# A Helical Minibinder Against Nodulation Protein L

The surface of Nodulation protein L covered by this minibinder consists mostly of strands and their connecting loops, with part of a helix at one edge. It offers small side chains, exposed backbone, a histidine and scattered charges.

Target sequence: MITEKQKMLAGEYYIASDPELQADVQRAAQWMDRFNASQSRTPKQTGALLREGLGQVGEDCIVRPPFYCDYGYNIALGTAVFINFNCCILDVGSVTIGDQTLIGPGVQILTADHPRDPEQRRQMLEYGRPVHIGRNVWIGAGAIILPGVTIGNDAIIGAGSVVTRDVPARATAMGNPARVKTTVPTGDRP

Starting binder, 93 residues: GEAFDRAISAHAERLGEASDSQLQPKMNRAITDFFRNKYSPPQTVDGFKRIFASLSSPEARRQLRRAVEKVAMFLDDADARRLLSETADLFDQ

The predicted pose of the binder on its target:
Amino acid sequence: MITEKQKMLAGEYYIASDPELQADVQRAAQWMDRFNASQSRTPKQTGALLREGLGQVGEDCIVRPPFYCDYGYNIALGTAVFINFNCCILDVGSVTIGDQTLIGPGVQILTADHPRDPEQRRQMLEYGRPVHIGRNVWIGAGAIILPGVTIGNDAIIGAGSVVTRDVPARATAMGNPARVKTTVPTGDRP
Amino acid sequence: GEAFDRAISAHAERLGEASDSQLQPKMNRAITDFFRNKYSPPQTVDGFKRIFASLSSPEARRQLRRAVEKVAMFLDDADARRLLSETADLFDQ
């Protein structure tokens, strides 16, 4: 029989109150208590603590507390990722953030979704849809990234945007819902 | 390699057996696998062709096309153009 954790990781409907999943949430909560307890850590101390809580963390990452997540282990950070204050990543589905991506304060990355059918929602069913963010992306303060979104390499997300659909590489998108405004060509430019 | 072949075979089987309502989570697993394992461009093209061969449903084939487009967003421009061009004929059939 497939476990609720296996269902969650597969992106299928699952029940979050399952004891195994609740234990994982408790572990993540304890990690967040430690991570969020100090604003004065060195970058080396921060990197070590991030690797205790998150699934993968490349070199030279900076995450400024407070930081919030569901599980931690579904989050993968590349190298030199910078995440500013007050970010929340709901990682019931996979979240990948590529090298050198800069994330402004108050950004919410959401993989958690719920059935549109009210009866299934009454049964407390949830599921995850992954979010993939490329390398060298700049996500402006207060942006909200919805479940299932892919943001291509070198893209820019305007502050306060609600990103409901994929954003192509090198595009700038903004607004609610976010729309592509410009795209930077490959190679030299002014 | 052997791990690549096992992973692609597993995705092809899961997607080939799925009803239309089951496709999206299984497609998302395949996309995530491509993102996390950083397969070479030839492997990526080969993987999508092998998965396509397992699909009989028009909806599955439409979702695979979108998956190719998502993965292309993470490739360098030359590789992205190659992936899109080398898989285009699959979706025109």

All structures and binding effects described here were predicted by computation, and none was measured in an experiment.

In the starting model, binder helix 2 lay across target residues including Ala10, Pro130 and His132. Helix 4 covered the patch around target Thr150 and Asp166, while the following loop and helix 5 reached target Arg135 and Arg170. Each variant was made from, and compared with, the best design so far, called the reference. The starting binder was the first reference.

## Variant 1: Arg36Leu, Phe74Tyr and Asp76Lys

Binder Arg36, in helix 2, hydrogen-bonded to target Ser94 and the backbone of target Asn74. Binder Phe74, in helix 4, rested against target His132, Ile133, Gly134 and Thr150, and loop residue Asp76 formed a salt bridge with target Arg135. Mutating all three was predicted to diminish binding. The variant could not be placed reliably on the target. Lysine may have been repelled by Arg135, but its effect was not isolated.

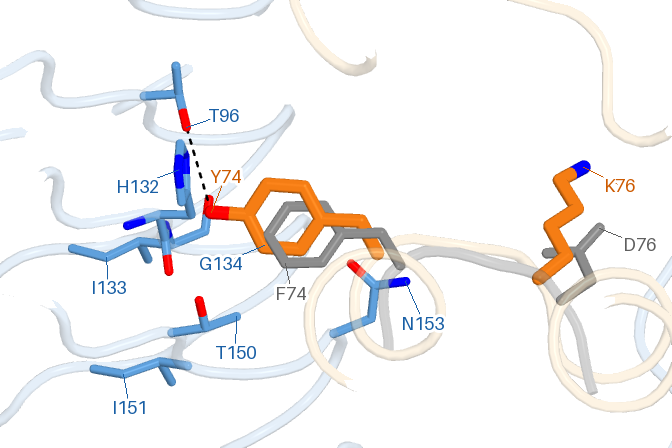
Phe74Tyr and Asp76Lys, with old side chains in gray, new ones in orange, and target residues including His132, Thr150 and Asn153 in blue. The close-ups each come from a single predicted structure, whose polar contacts are dashed; the text goes by what most predictions agree on, which may be fewer bonds.

## Variant 2: Pro25Ile, Lys70Asp and Asp77Thr

In the binder, Pro25 of helix 2 touched target Gly11, and Asp77 of helix 5 met target Arg170 and Thr186. Lys70 of helix 4 paired with target Asp166 and hydrogen-bonded to target Thr150 and the Gly148 backbone. Together the mutations diminished predicted binding, and no dependable arrangement emerged. Repulsion between the new Asp70 and target Asp166 was one plausible contributor.

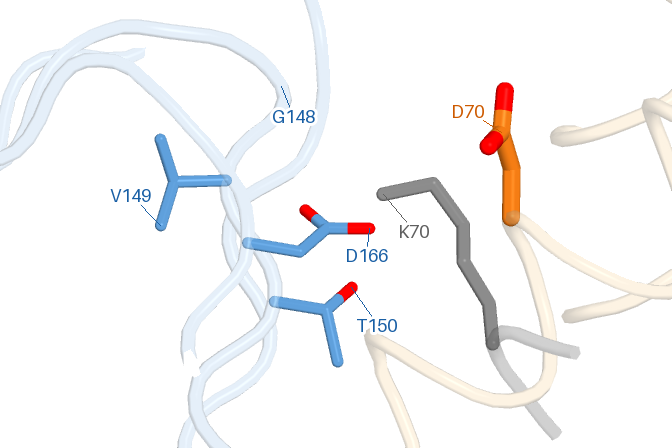
Lys70Asp, overlaid on the reference pose, with target Gly148, Thr150 and Asp166.

## Variant 3: Arg36Asp

This mutation reversed the charge of the binder residue that bonded to target Asn74 and Ser94. It was predicted to diminish binding, and the new contacts could not be established. A short carboxylate cannot donate hydrogen bonds as arginine does, and probably sat poorly near the target's backbone oxygens.

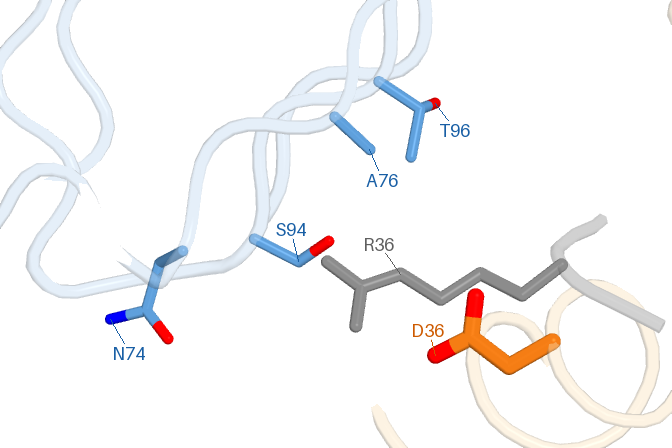
Arg36Asp with target Asn74, Ala76, Ser94 and Thr96.

## Variant 4: Phe35Ile, Phe74Gln and Asp76Arg

Binder Phe35, in helix 2, and Phe74 both leaned on target His132, while Asp76 paired with target Arg135. Predicted binding was diminished, and the binder's position became uncertain. A polar glutamine in a packing site, or an arginine facing another arginine, could have been responsible.

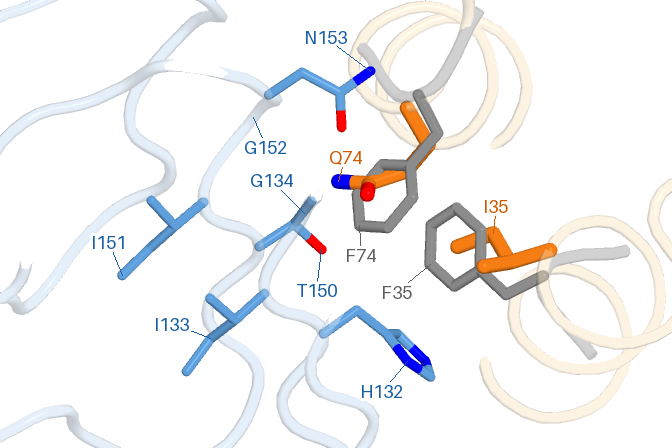
Phe74Gln and Phe35Ile, superimposed on the reference pose, with target His132, Gly134 and Thr150.

## Variant 5: Arg36Asn

A neutral amide replaced the binder arginine that reached target Asn74 and Ser94. Binding was predicted to stay about the same, so the reference was kept. Asn36 hydrogen-bonded to target Thr96 instead. Since asparagine and aspartate are similar in size, the loss in variant 3 probably came from negative charge more than from shortening.

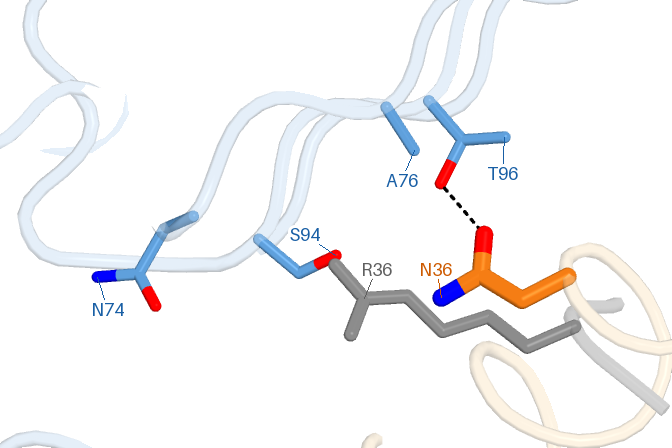
Arg36Asn with target Asn74, Ser94 and Thr96.

## Variant 6: Arg36Ala, Met73Thr and Asp77Val

Binder Met73, in helix 4, spread over target Thr150, Gly152 and Asp166 through Pro168. It was mutated along with Arg36 and Asp77, the partners of target Ser94 and Arg170. The combination was predicted to diminish binding and gave no trustworthy model of the complex. The smaller side chains presumably gave up both packing and polar contacts, in unknown proportions.

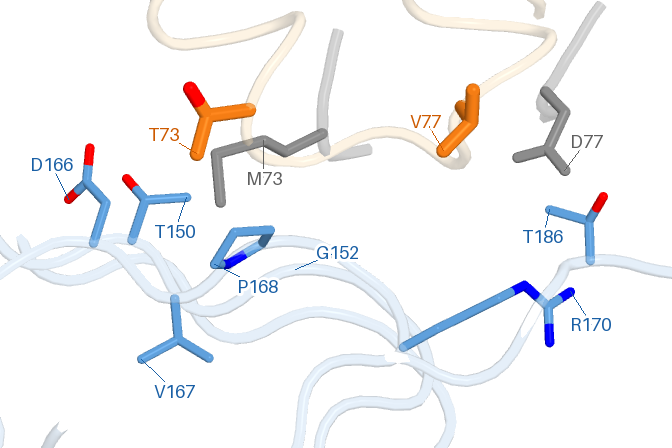
Met73Thr and Asp77Val with target Thr150, Asp166, Pro168, Arg170 and Thr186.

## Variant 7: Arg29Ser, Arg36Leu and Gly47Ala

Binder Arg29, in helix 2, touched target Ala10, and Arg36 bonded to target Asn74 and Ser94. Gly47, in helix 3, had no lasting contact with the target. Predicted binding was essentially unchanged, and the mutations were not retained. Neither Ser29 nor Ala47 held a steady contact, while Leu36 lay against target Thr96. That packing may have offset the lost hydrogen bonds.

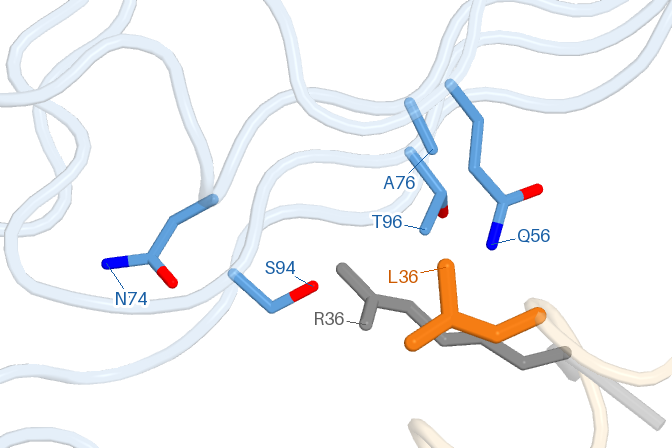
Arg36Leu with target Gln56, Asn74, Ser94 and Thr96.

## Variant 8: Leu75His

Leu75, in the binder loop after helix 4, only grazed target Asn153. Histidine there was predicted to diminish binding, leaving the docking uncertain. So slight an original contact did not explain the loss. Leucine may have helped maintain the shape of the binder's own loop.

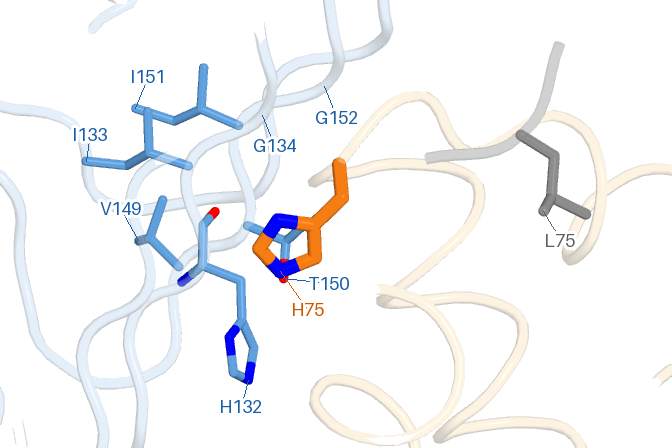
Leu75His, overlaid on the reference pose, with target His132, Gly134, Thr150 and Gly152.

## Variant 9: Lys70Met, Met73Glu and Asp77Glu

Binder Lys70 and Met73 both engaged target Thr150 and Asp166, and Asp77 paired with target Arg170. The three mutations diminished predicted binding. No reliable contacts could be read, but removing a positive charge and adding a negative one near Asp166 was a likely liability.

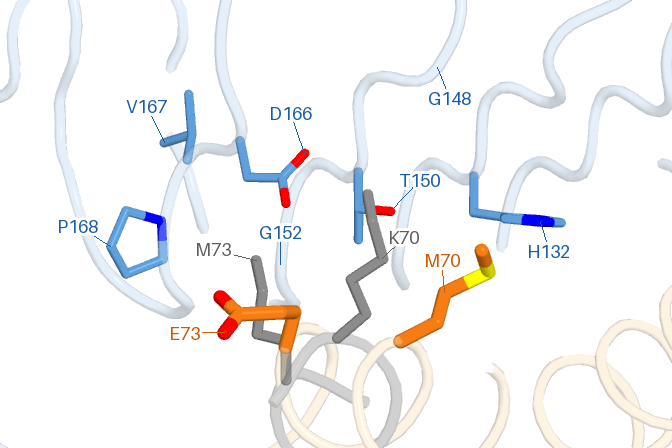
Met73Glu and Lys70Met with target Gly148, Thr150, Asp166 and Pro168.

## Variant 10: Asn28Asp

Binder Asn28, in helix 2, rested on target Pro130. Changing its amide to a carboxylate was predicted to boost binding greatly, and this variant became the reference. Asp28 kept the Pro130 contact and formed a salt bridge with target Arg129, while binder Gln24 gained packing and a hydrogen bond with the same arginine. The added charge probably recruited Arg129 without disturbing the existing fit.

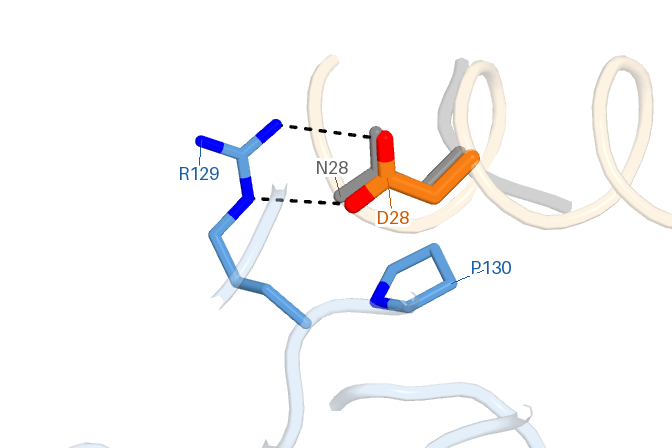
Asn28Asp with target Arg129 and Pro130.

## Variant 11: Lys70Ser

Serine replaced the binder lysine that linked target Gly148, Thr150 and Asp166. Predicted binding was sharply diminished. Ser70 merely brushed Thr150 and Asp166, apparently lacking the reach for the hydrogen bonds as well as the charge for the salt bridge.

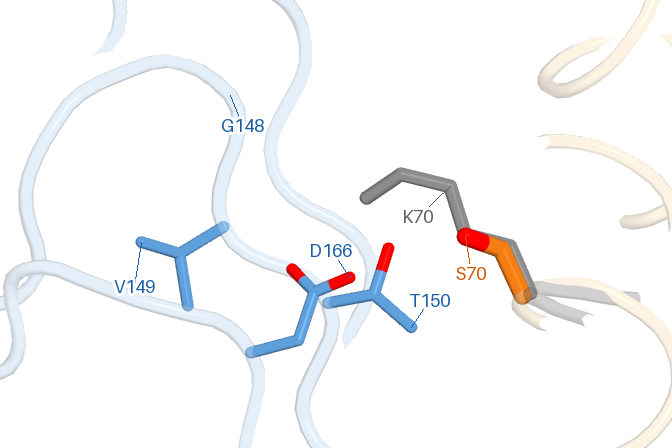
Lys70Ser with target Gly148, Thr150 and Asp166.

## Variant 12: Leu75Tyr

In the current reference, binder Leu75 made only glancing contact with target Arg135 and Asn153. Tyrosine was predicted to diminish binding severely, and the binder had no well-defined placement. As with histidine, the contacts gave no explanation, although both results suggested that this loop accommodated polar aromatic rings poorly.

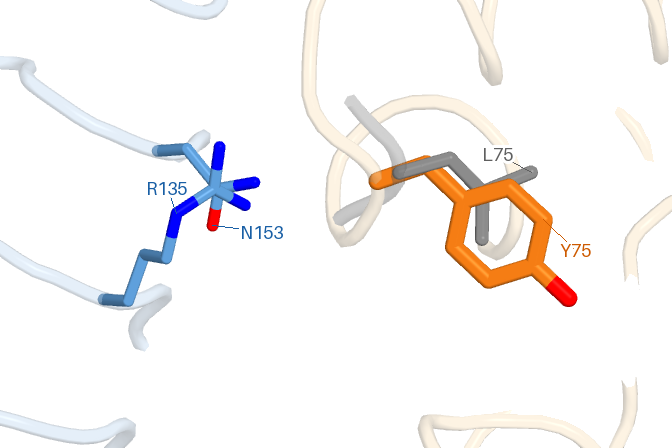
Leu75Tyr, superimposed on the reference pose, with target Arg135 and Asn153.

## Variant 13: Lys26Arg, Arg29Met and Phe35Ile

Along binder helix 2, Lys26 formed a salt bridge with target Glu12, Arg29 touched target Ala10, and Phe35 lay on target His132. The set was predicted to boost binding strongly, and all three mutations joined Asp28 in the new reference.

Met29 and Ile35 kept their predecessors' partners. Arg26 had no persistent contact, and binder Arg36 lost its bond to target Ser94, so the contacts alone did not account for the gain. Aliphatic side chains may have fitted Ala10 and His132 better, but no single mutation could be credited.

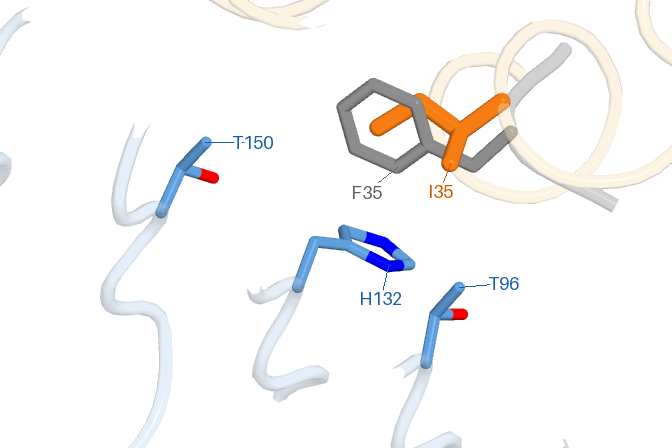
Phe35Ile with target Thr96, His132 and Thr150.

## Variant 14: Asp76Met

This mutation removed the binder loop's negative charge opposite target Arg135. It was predicted to diminish binding. Met76 scarcely reached the arginine, and a new backbone hydrogen bond between binder Met73 and target Asn153 apparently could not make up for the missing salt bridge.

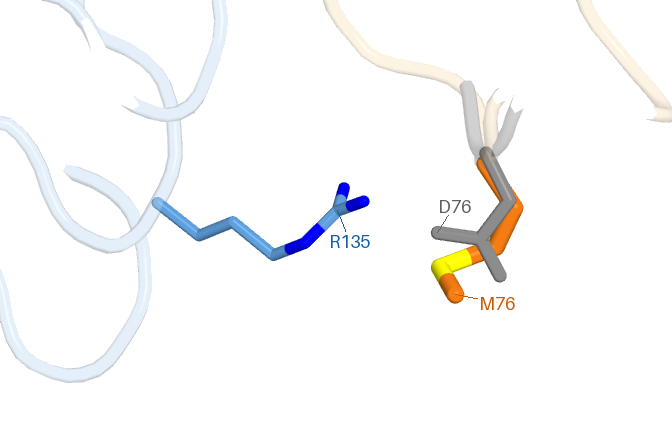
Asp76Met with target Arg135.

## Variant 15: Phe74Ile

Binder Phe74 covered target His132, Ile133, Gly134 and Thr150, and its backbone hydrogen-bonded to target Asn153. Isoleucine boosted predicted binding and was carried forward into the reference.

Ile74 retained only the Thr150 packing and the Asn153 bond, but other binder residues adjusted. Ile35 gained contact with target Thr96, Met73 shifted from target Pro168 to Val167, and the Leu75 backbone bonded to Asn153. Removing the bulky ring may have let both helices settle more snugly.

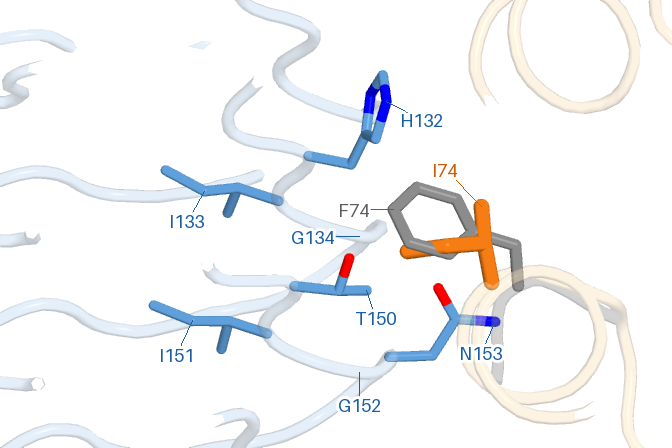
Phe74Ile with target His132, Gly134, Thr150 and Asn153.

## Variant 16: Lys70Thr

Binder Lys70 still held target Gly148, Thr150 and Asp166 when it was changed to threonine. Binding was predicted to diminish greatly. Thr70 only packed against Thr150. Farther away, binder Gln24 and Asp28 lost target Arg129, although Arg26 gained a salt bridge with target Glu12. The lysine therefore seemed to help position the whole binder.

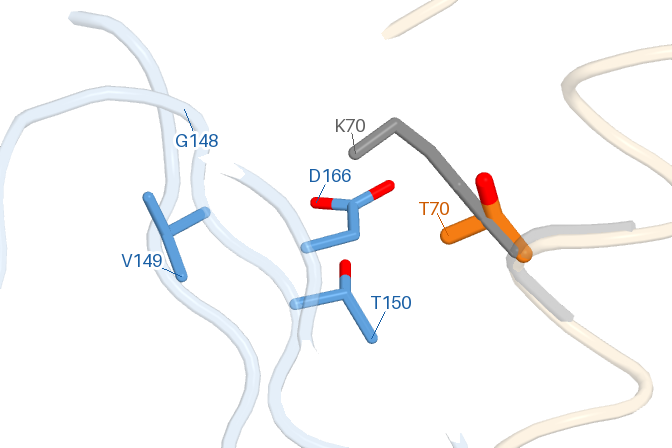
Lys70Thr with target Gly148, Val149, Thr150 and Asp166.

## Variant 17: Pro25Ile

Binder Pro25, which sat against target Gly11, was here mutated alone. The change diminished predicted binding. Ile25 still touched Gly11, and binder Asp77 gained a salt bridge with target Arg170, but Arg36 traded its hydrogen bonds to the backbone of target Asn74 and Val95 for packing against Thr96. Proline's rigid ring may have set a favorable geometry for helix 2.

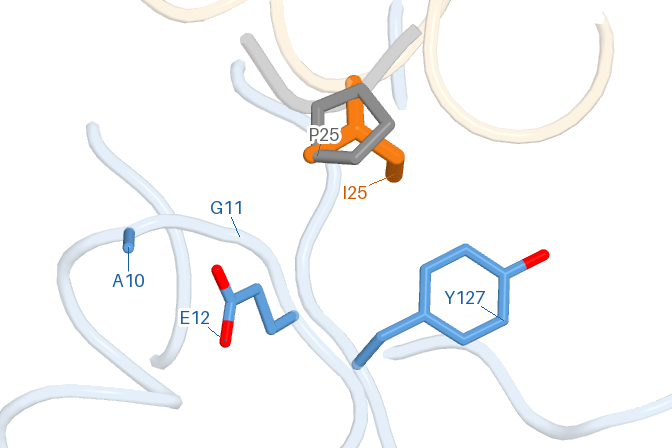
Pro25Ile with target Ala10, Gly11, Glu12 and Tyr127.

## Variant 18: Ile74Val

Binder Ile74, which touched target Thr150 and bonded through its backbone to target Asn153, was shortened by one carbon. Little change in binding was predicted, and the reference stood. Val74 lay against target Gly134 instead, suggesting that either branched side chain could fit this site.

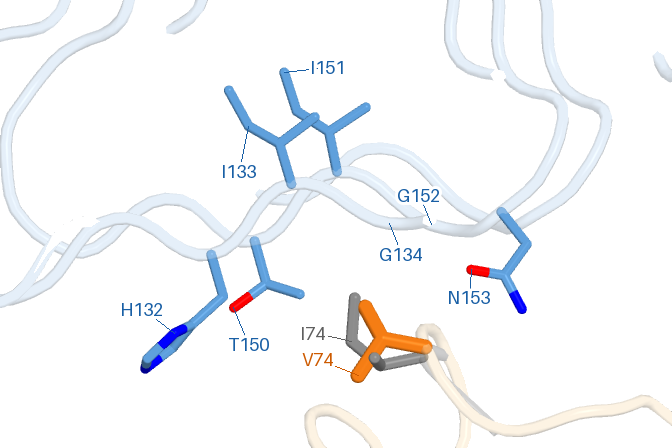
Ile74Val with target Gly134, Thr150 and Asn153.

## The final design and what the target favors

Variant 15 was the best design overall, carrying Lys26Arg, Asn28Asp, Arg29Met, Phe35Ile and Phe74Ile. Its interface was modelled with confidence, and it was predicted to bind far better than the start.

Final sequence: GEAFDRAISAHAERLGEASDSQLQPRMDMAITDFIRNKYSPPQTVDGFKRIFASLSSPEARRQLRRAVEKVAMILDDADARRLLSETADLFDQ

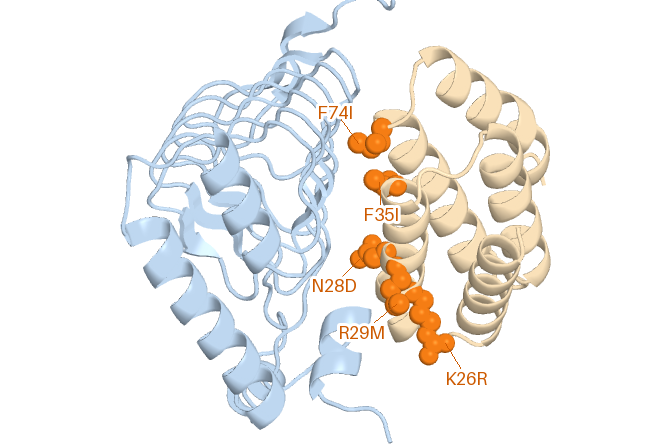
The final complex, with the target in pale blue, the binder in pale orange, and side chains that differ from the start as orange spheres.

The predictions favored three charged binder residues as anchors: Asp28 opposite target Arg129, Asp76 opposite target Arg135, and a long, positive Lys70 reaching target Asp166, Thr150 and Gly148. Around these they favored aliphatic packing, with isoleucine or valine preferred to phenylalanine at binder position 74. Met29 and Ile35 were favored as a set with Arg26. Met73 packed broadly beside Lys70, though it was never mutated alone.

The predictions also favored keeping binder Pro25 and Leu75, perhaps for their effect on shape. Position 36 tolerated asparagine and, alongside other mutations, leucine. The changes they disfavored were short side chains at 70, loss of the negative charge at 76, aspartate at 36, isoleucine at 25, and histidine or tyrosine at 75.